# Substitutions in a minibinder against a Psychromonas helix-turn-helix protein

The target is the helix-turn-helix type 11 domain-containing protein from Psychromonas.

Target sequence: MPISRTKTSFYRRLLLAHFIDNGINTVPKIMDEIDIPRRTAQDSIASLKDLDIVCSFKGALKDGEYIIESWGGISKGWVADNIDSMKSQLGY

Starting binder: SIDFENLTEEERAAVEAAARSMVKAERALEANGGVLSAAEVMKILGKDFPKFLRHSSEEDYDRAMLMHEQMMEELEQ

Predicted structure:
């Protein structure tokens, strides 16, 4: 059975937060890491606040970077431990 | 890839709109000491980044950025 849209959105946001926290922290870097549309990456990053993950953009627009300020109630350790499973389920 | 030499009027208008949003985002970053929340940046850039750039290669994205820089320079003159 295919993964639901709700679970897809949830896992993608966790995956991107993990990338950002590990140096893959611009939209071009994220797009090079997984093959997703630019808008999908931008929307997923912008919606991290819906998970209580605090994400900021620092610098000039052309060369700035995203930063994870807080993971809220989400265990970044659990995300790291399950990252390969999330990629596989997302089809990445 | 995108043929930037033969954009339709509709496509050109979309690039212009994106360019204005990018300038607005840059000015907002400057006004806030170079930091904005991810949600705030996306709000300024809008939800409808030009559809023909959705799956753009980095080359196509860079070319669109060059066009927007030229447009903004002309508007500021």
């Amino acid at each position: 059975m295919p993964i639901s849209r709700t679970k897809t959105s949830f896992y993608r946001r966790l995956l991107l937060a993990h990338f950002i926290d590990n140096g893959i922290n611009t939209v071009p870097k994220i797009m090079d890491e997984i093959d997703i549309p630019r808008r999908t990456a931008q929307d997923s990053i912008a919606s991290l606040k819906d998970l209580d993950i605090v994400c900021s953009f620092k610098g000039a627009l052309k060369d700035g970077e995203y930063i994870i300020e807080s993971w809220g109630g989400i265990s970044k350790g659990w995300v790291a431990d399950n990252i390969d499973s999330m990629k596989s389920q997302l089809g990445y | 890839s995108i043929d930037f030499e033969n954009l339709t009027e509709e496509e050109r208008a979309a690039v212009e709109a994106a360019a204005r949003s990018m300038v607005k985002a840059e000015r907002a970053l400057e006004a806030n000491g170079g930091v904005l929340s991810a949600a705030e940046v996306m709000k300024i850039l809008g939800k409808d980044f030009p559809k023909f750039l959705r799956h753009s290669s980095e080359e196509d994205y860079d070319r669109a950025m060059l066009m927007h820089e030229q447009m903004m320079e002309e508007l500021e003159q």

All structures and binding effects here are predictions, not measurements, and may be mistaken.

## The binder strand and its surroundings

Step 1 makes the binder substitutions E26→V/L36→F/F49→N and is predicted to be strongly deleterious. No reliable pose emerges. In the starting binder, E26 lies against target A60 and hydrogen-bonds to the backbone of target L61, which a valine side chain cannot do. Binder L36 pairs with target F57 through the backbone, while F49 only grazes target R39. The starting binder remains the parent sequence, on which further substitutions are made.

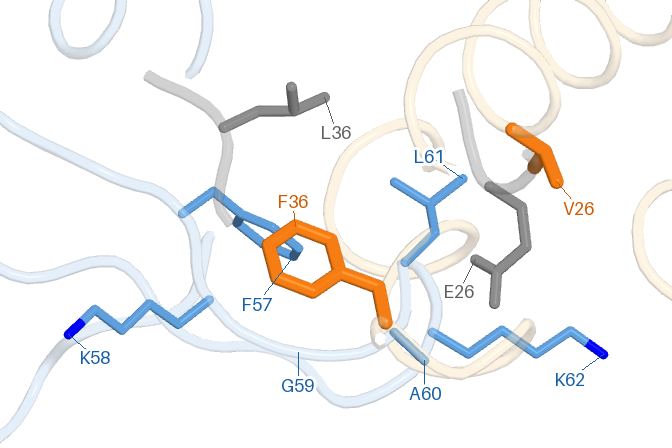
L36→F and E26→V overlaid on the parent pose near target F57 to K62, with old side chains gray, new ones orange and target residues blue. Here and below, any dashes link polar atoms that lie close in one sampled model; the text goes by what most predictions agree on, which may be fewer bonds.

Step 2, V35→I/F49→A/E69→K, is strongly favored by the calculation. On the binder strand, V35 touches target K58, whereas the longer I35 also reaches target S56. Binder M65 gains contact with target L61. Against this, binder A38 loses target I45, A49 makes no lasting contact, and K69 gives up the salt bridge to target K62. Broader coverage by isoleucine may contribute to the gain, but it is not tested alone. This variant becomes the parent sequence.

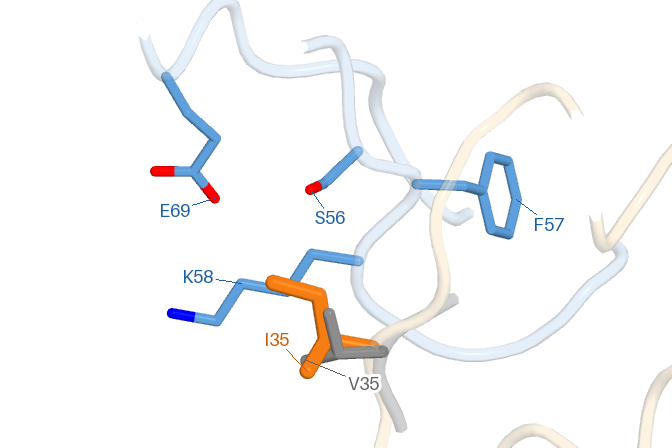
V35→I beside target S56, F57 and K58.

With I35→V/L36→M/A49→F in step 3, the modelled interface deteriorates sharply. Valine gives up target S56, M36 preserves the backbone bond to target F57, and F49 merely brushes target R39. Although binder H55 picks up target P37, binder E26 loses its hold on target A60 and L61, and binder V41 leaves target F57. Changes on the strand therefore seem able to loosen neighboring contacts even when the backbone pairing survives.

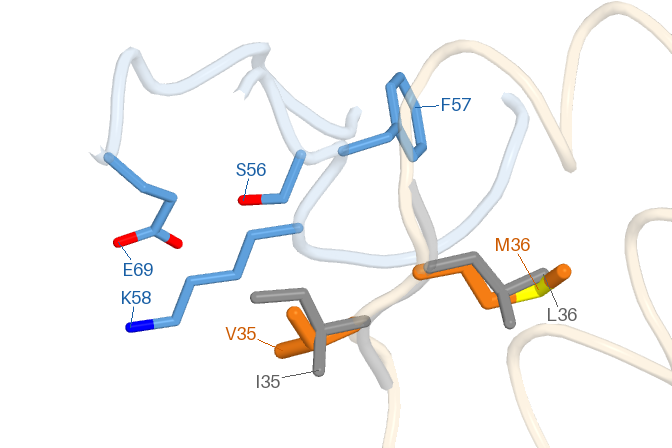
I35→V and L36→M with target S56, F57 and K58.

Step 4, I35→E/A49→F/H68→F, is predicted to destabilize the complex, though less severely. Binder E35 hydrogen-bonds to target S56 but no longer covers target K58, and its carboxylate sits near target E69, where repulsion may offset the new bond. Neither phenylalanine engages the target, whereas H68 had lightly touched target L61. Binder M65 also loses target L61 and K62.

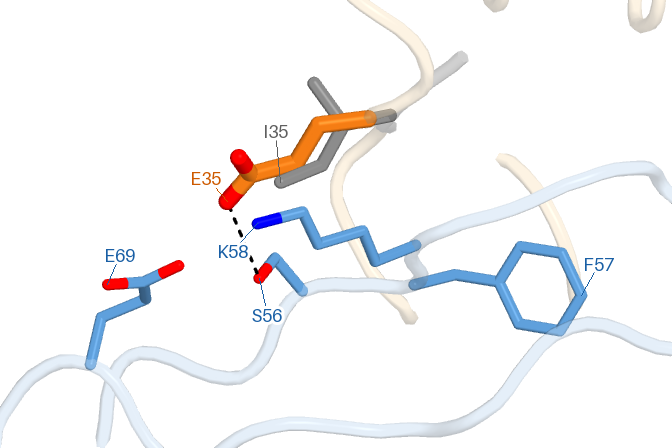
I35→E near target S56, K58 and E69.

The calculation strongly disfavors step 5, M22→K/L36→R/A38→P, and cannot place the variant with confidence. Binder A38 normally rests on target C55 and Y66 and forms a backbone hydrogen bond with C55. Proline lacks an amide hydrogen and could disrupt that bond. The other substitutions put positive charges where binder M22 meets the nonpolar target L61 and where binder L36 pairs with target F57.

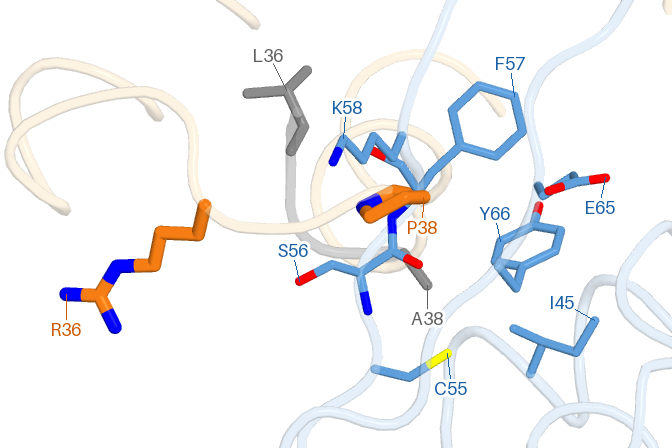
A38→P and L36→R overlaid on the parent pose, with target C55, F57 and Y66.

## The helices flanking the strand

Step 6 introduces L29→P/A39→P/R54→Y and is predicted to be highly deleterious. The binding mode becomes uncertain. In the parent sequence, L29 contacts target F57 and A39 contacts target K49. Both lie in helices, which proline can distort. Tyrosine also removes the charge of binder R54, which lies along target R39 and forms a salt bridge with target D43.

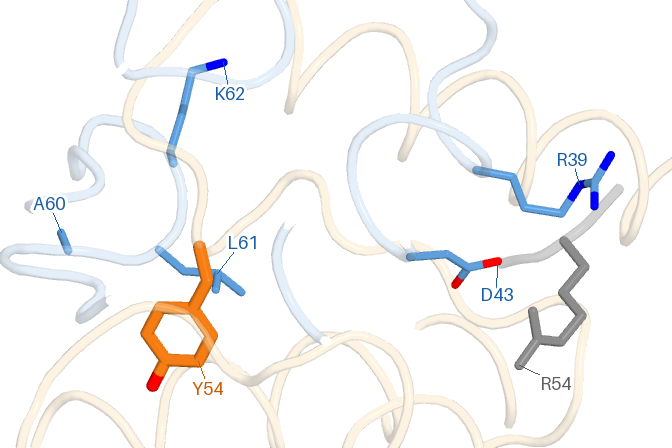
R54→Y superposed on the parent pose near target R39 and D43.

In step 7, V41→W/M42→Y/M65→Q, the modelled interface deteriorates greatly, leaving no dependable pose. Binder V41 sits against target F57, and M42 against target Q42 and A46. Large, rigid rings at these adjacent positions may crowd the second binder helix away from the target. Glutamine, meanwhile, offers a polar amide where binder M65 covers target L61 and K62.

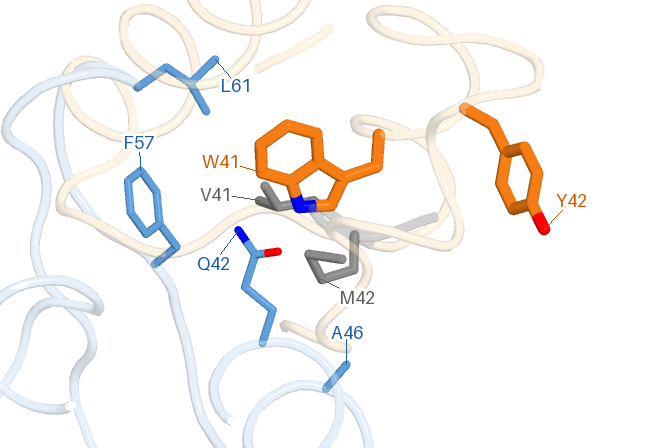
V41→W and M42→Y overlaid on the parent pose, with target Q42, A46 and F57.

Step 8, R54→S/Y61→F/H68→L, is predicted to destabilize the complex substantially. The short S54 only skims target R38 and R39 and cannot keep the salt bridge to target D43. Binder F61 still rests on target R38, so the ring suffices for that contact, while L68 makes no persistent one. Target L61 gains contact with binder L45, but it and target K62 both lose binder M65. Either the lost ion pair or the loss of those methionine contacts could matter.

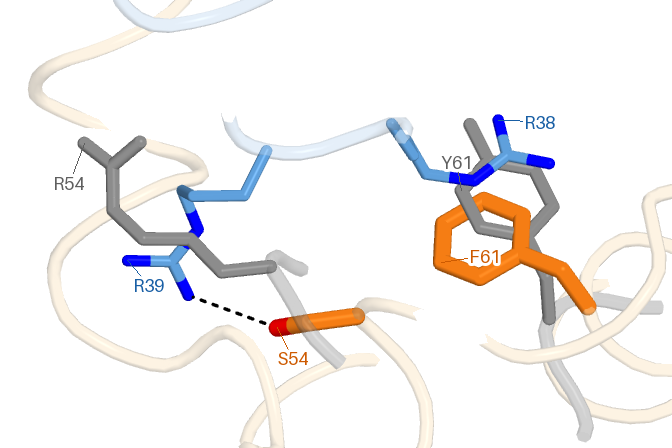
R54→S and Y61→F near target R38 and R39, with the parent binder superposed on the new pose.

Step 9 combines A39→W/Y61→Q/M65→V and is heavily disfavored by the calculation. With no trustworthy pose, only the parent contacts offer clues. Tryptophan is far larger than the alanine facing target K49, glutamine removes the ring lying on target R38, and valine may be too short to span target L61 and K62 as methionine does.

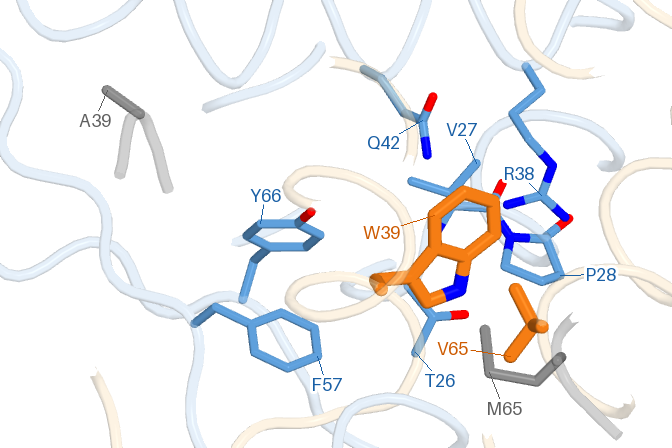
A39→W and M65→V overlaid on the parent pose, with target residues including R38, Q42, F57 and Y66.

## The start of helix 2 and the contacts of helix 1

Step 10, I2→E/A38→M/H55→Y, is predicted to be markedly deleterious. Binder M38 keeps the backbone bond and the contacts with target C55 and Y66, and adds target I45. However, the binder shifts: its A25 leaves target L61, its E26 leaves target A60, and its A39 leaves target K49. Position 2 stays clear of the target, and Y55 only grazes target R38 and Q42. The longer side chain at position 38 may gain local contact at the cost of the overall fit.

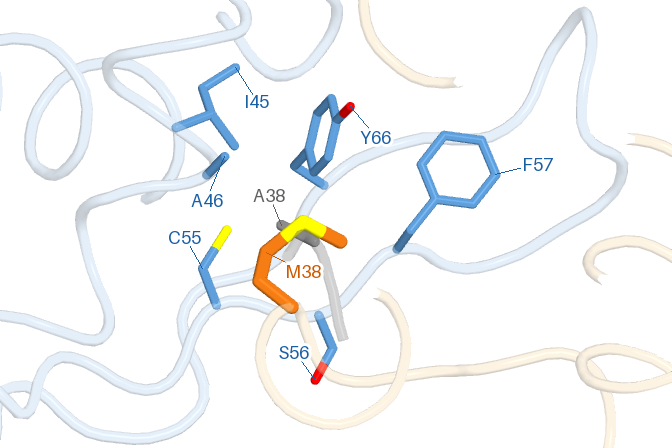
A38→M among target I45, C55 and Y66.

For step 11, G34→H/A38→Q/E58→A, the modelled interface deteriorates severely and the binder's placement is unresolved. Binder G34 makes a backbone hydrogen bond with target G59, in a loop that may need glycine's flexibility. Glutamine again enlarges position 38. Alanine removes the binder E58 side chain, which touches target M31 and forms a salt bridge with target R38.

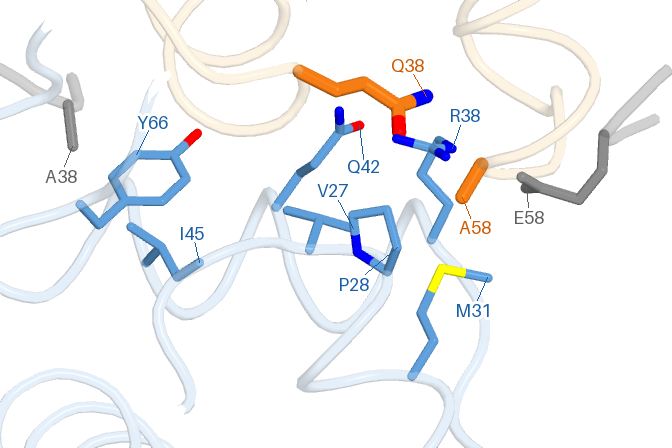
A38→Q and E58→A overlaid on the parent pose, with target M31, R38, I45 and Y66.

Step 12, A25→S/E26→D/Y61→T, is predicted to destabilize the complex greatly. No convincing pose is found. Serine adds polarity where binder A25 touches target L61. Aspartate retains the charge of E26 but is a methylene shorter, so it may not reach the backbone of target L61. Threonine cannot supply the broad aromatic surface that binder Y61 presents to target R38.

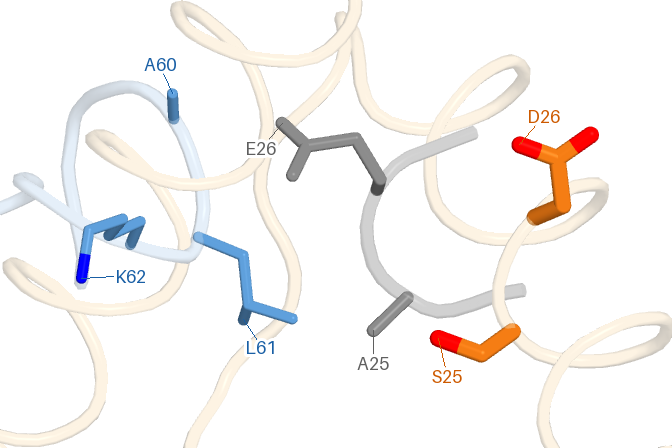
E26→D and A25→S superposed on the parent pose beside target A60, L61 and K62.

The calculation strongly disfavors L29→F/L45→R/L53→F in step 13, again without a well-defined pose. Binder L29 contacts target F57, where a larger ring may fit poorly. L45 only brushes target L61, and L53 only brushes target R39 and Q42. These faint contacts explain little, and the substitutions might instead disturb the binder's own helical packing.

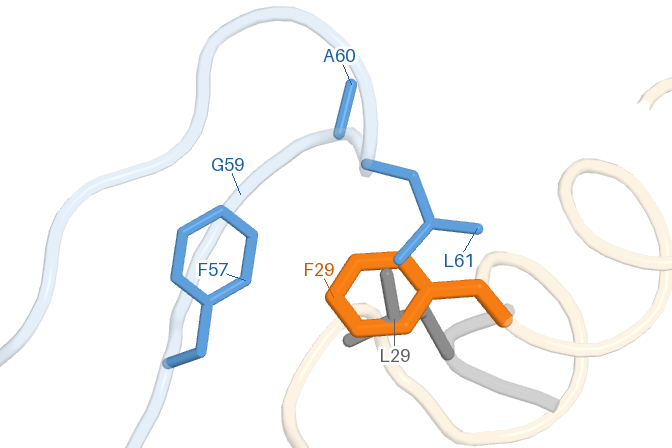
L29→F near target F57, G59, A60 and L61.

## The strand and the charged contacts

Step 14, L29→M/L36→E/E58→Y, is predicted to be very deleterious. The variant has no reliable docking geometry. Methionine is a conservative replacement opposite target F57, but glutamate puts a charge on the strand position paired with that residue. Tyrosine cannot reproduce the salt bridge from binder E58 to target R38, which is also removed in step 11.

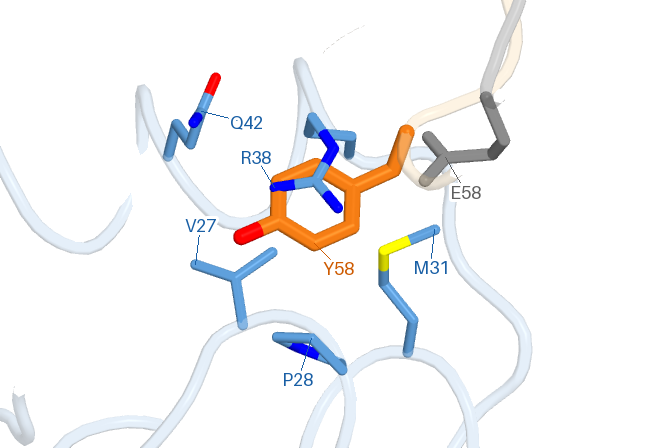
E58→Y overlaid on the parent pose near target M31, R38 and Q42.

With G34→D/I35→Q/R54→Y in step 15, the modelled interface deteriorates steeply and the pose is again uncertain. Aspartate may restrict the binder loop that bonds to target G59. Glutamine replaces the branched, nonpolar side chain covering target S56 and K58, and tyrosine once more eliminates the ion pair with target D43.

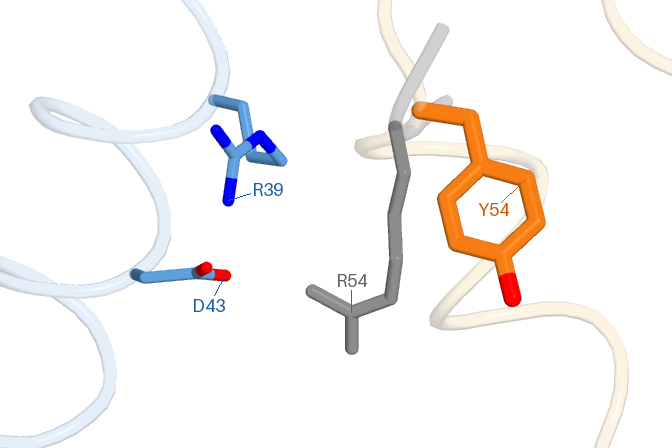
R54→Y superposed on the parent pose beside target R39 and D43.

Step 16, A49→F/S56→N/K69→E, is predicted to stabilize the complex substantially. Binder K69 scarcely touches the like-charged target K62, whereas E69 restores the salt bridge. Binder F49 lightly touches target Q42, and binder L53 now rests on target R38 and R39. Binder position 56, in a loop, has no lasting target contact as either serine or asparagine. The ion pair is a plausible contributor, though step 2 is favored despite losing it. F49 also appears in the disfavored steps 3 and 4, so no single substitution can be credited. All three are retained.

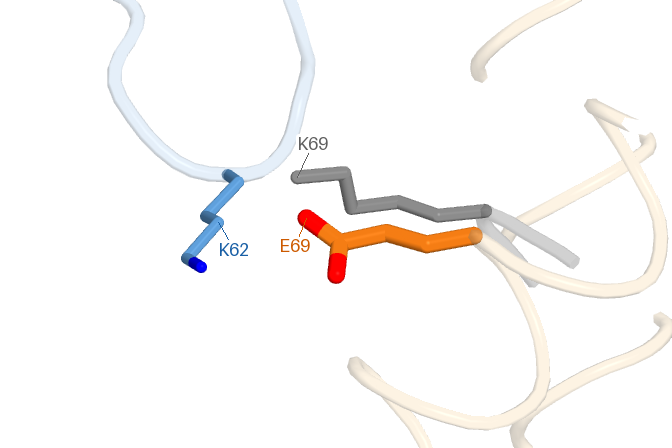
K69→E beside target K62.

## The resulting interface

The step 16 variant is the best design overall and is strongly favored over the starting binder, with a confidently predicted interface. Because positions 49 and 69 have reverted, it differs from the start only by V35→I/S56→N. The separate effects of these two are untested, and the contacts do not explain any role for N56.

Final binder: SIDFENLTEEERAAVEAAARSMVKAERALEANGGILSAAEVMKILGKDFPKFLRHNSEEDYDRAMLMHEQMMEELEQ

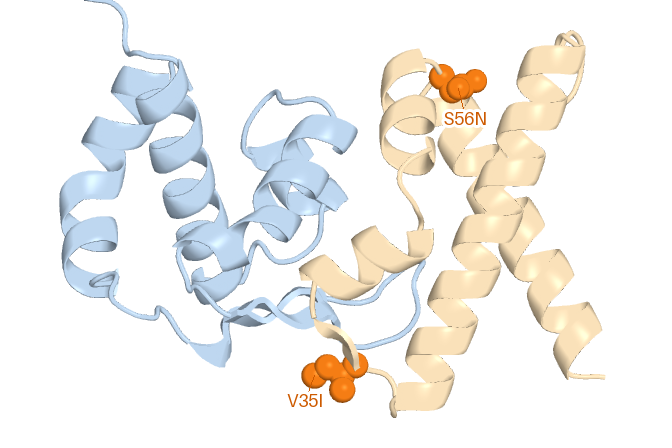
The final complex, with the target pale blue, the binder pale orange and side chains that differ from the start as orange spheres.

## What the predictions favor

Every step changes several residues, so these preferences are inferences. The predictions favor backbone pairing of binder G34, L36 and A38 with target G59, F57 and C55, respectively. The preferred side chains are glycine at 34, isoleucine at 35 across target S56 and K58, leucine at 36, and small alanines at 38 and 39.

Around this strand, they favor medium-sized nonpolar residues: binder M22, L29 and M65 on target L61, L29 and V41 on target F57, and M42 on target Q42 and A46. A full-length glutamate at binder position 26 reaches the backbone of target L61.

At the charged edges, the best design places binder E58 and the ring of Y61 against target R38, L53 against target R38 and R39, and E69 opposite target K62. Binder R54 is retained and every variant replacing it is disfavored, although in the final model it lies near the like-charged target R39 and no longer shows the salt bridge to target D43.

The predictions argue against prolines in the contacting helices, larger residues at binder positions 29, 38, 39, 41 and 42, charges on the binder strand, and shorter side chains at positions 26, 61 and 65.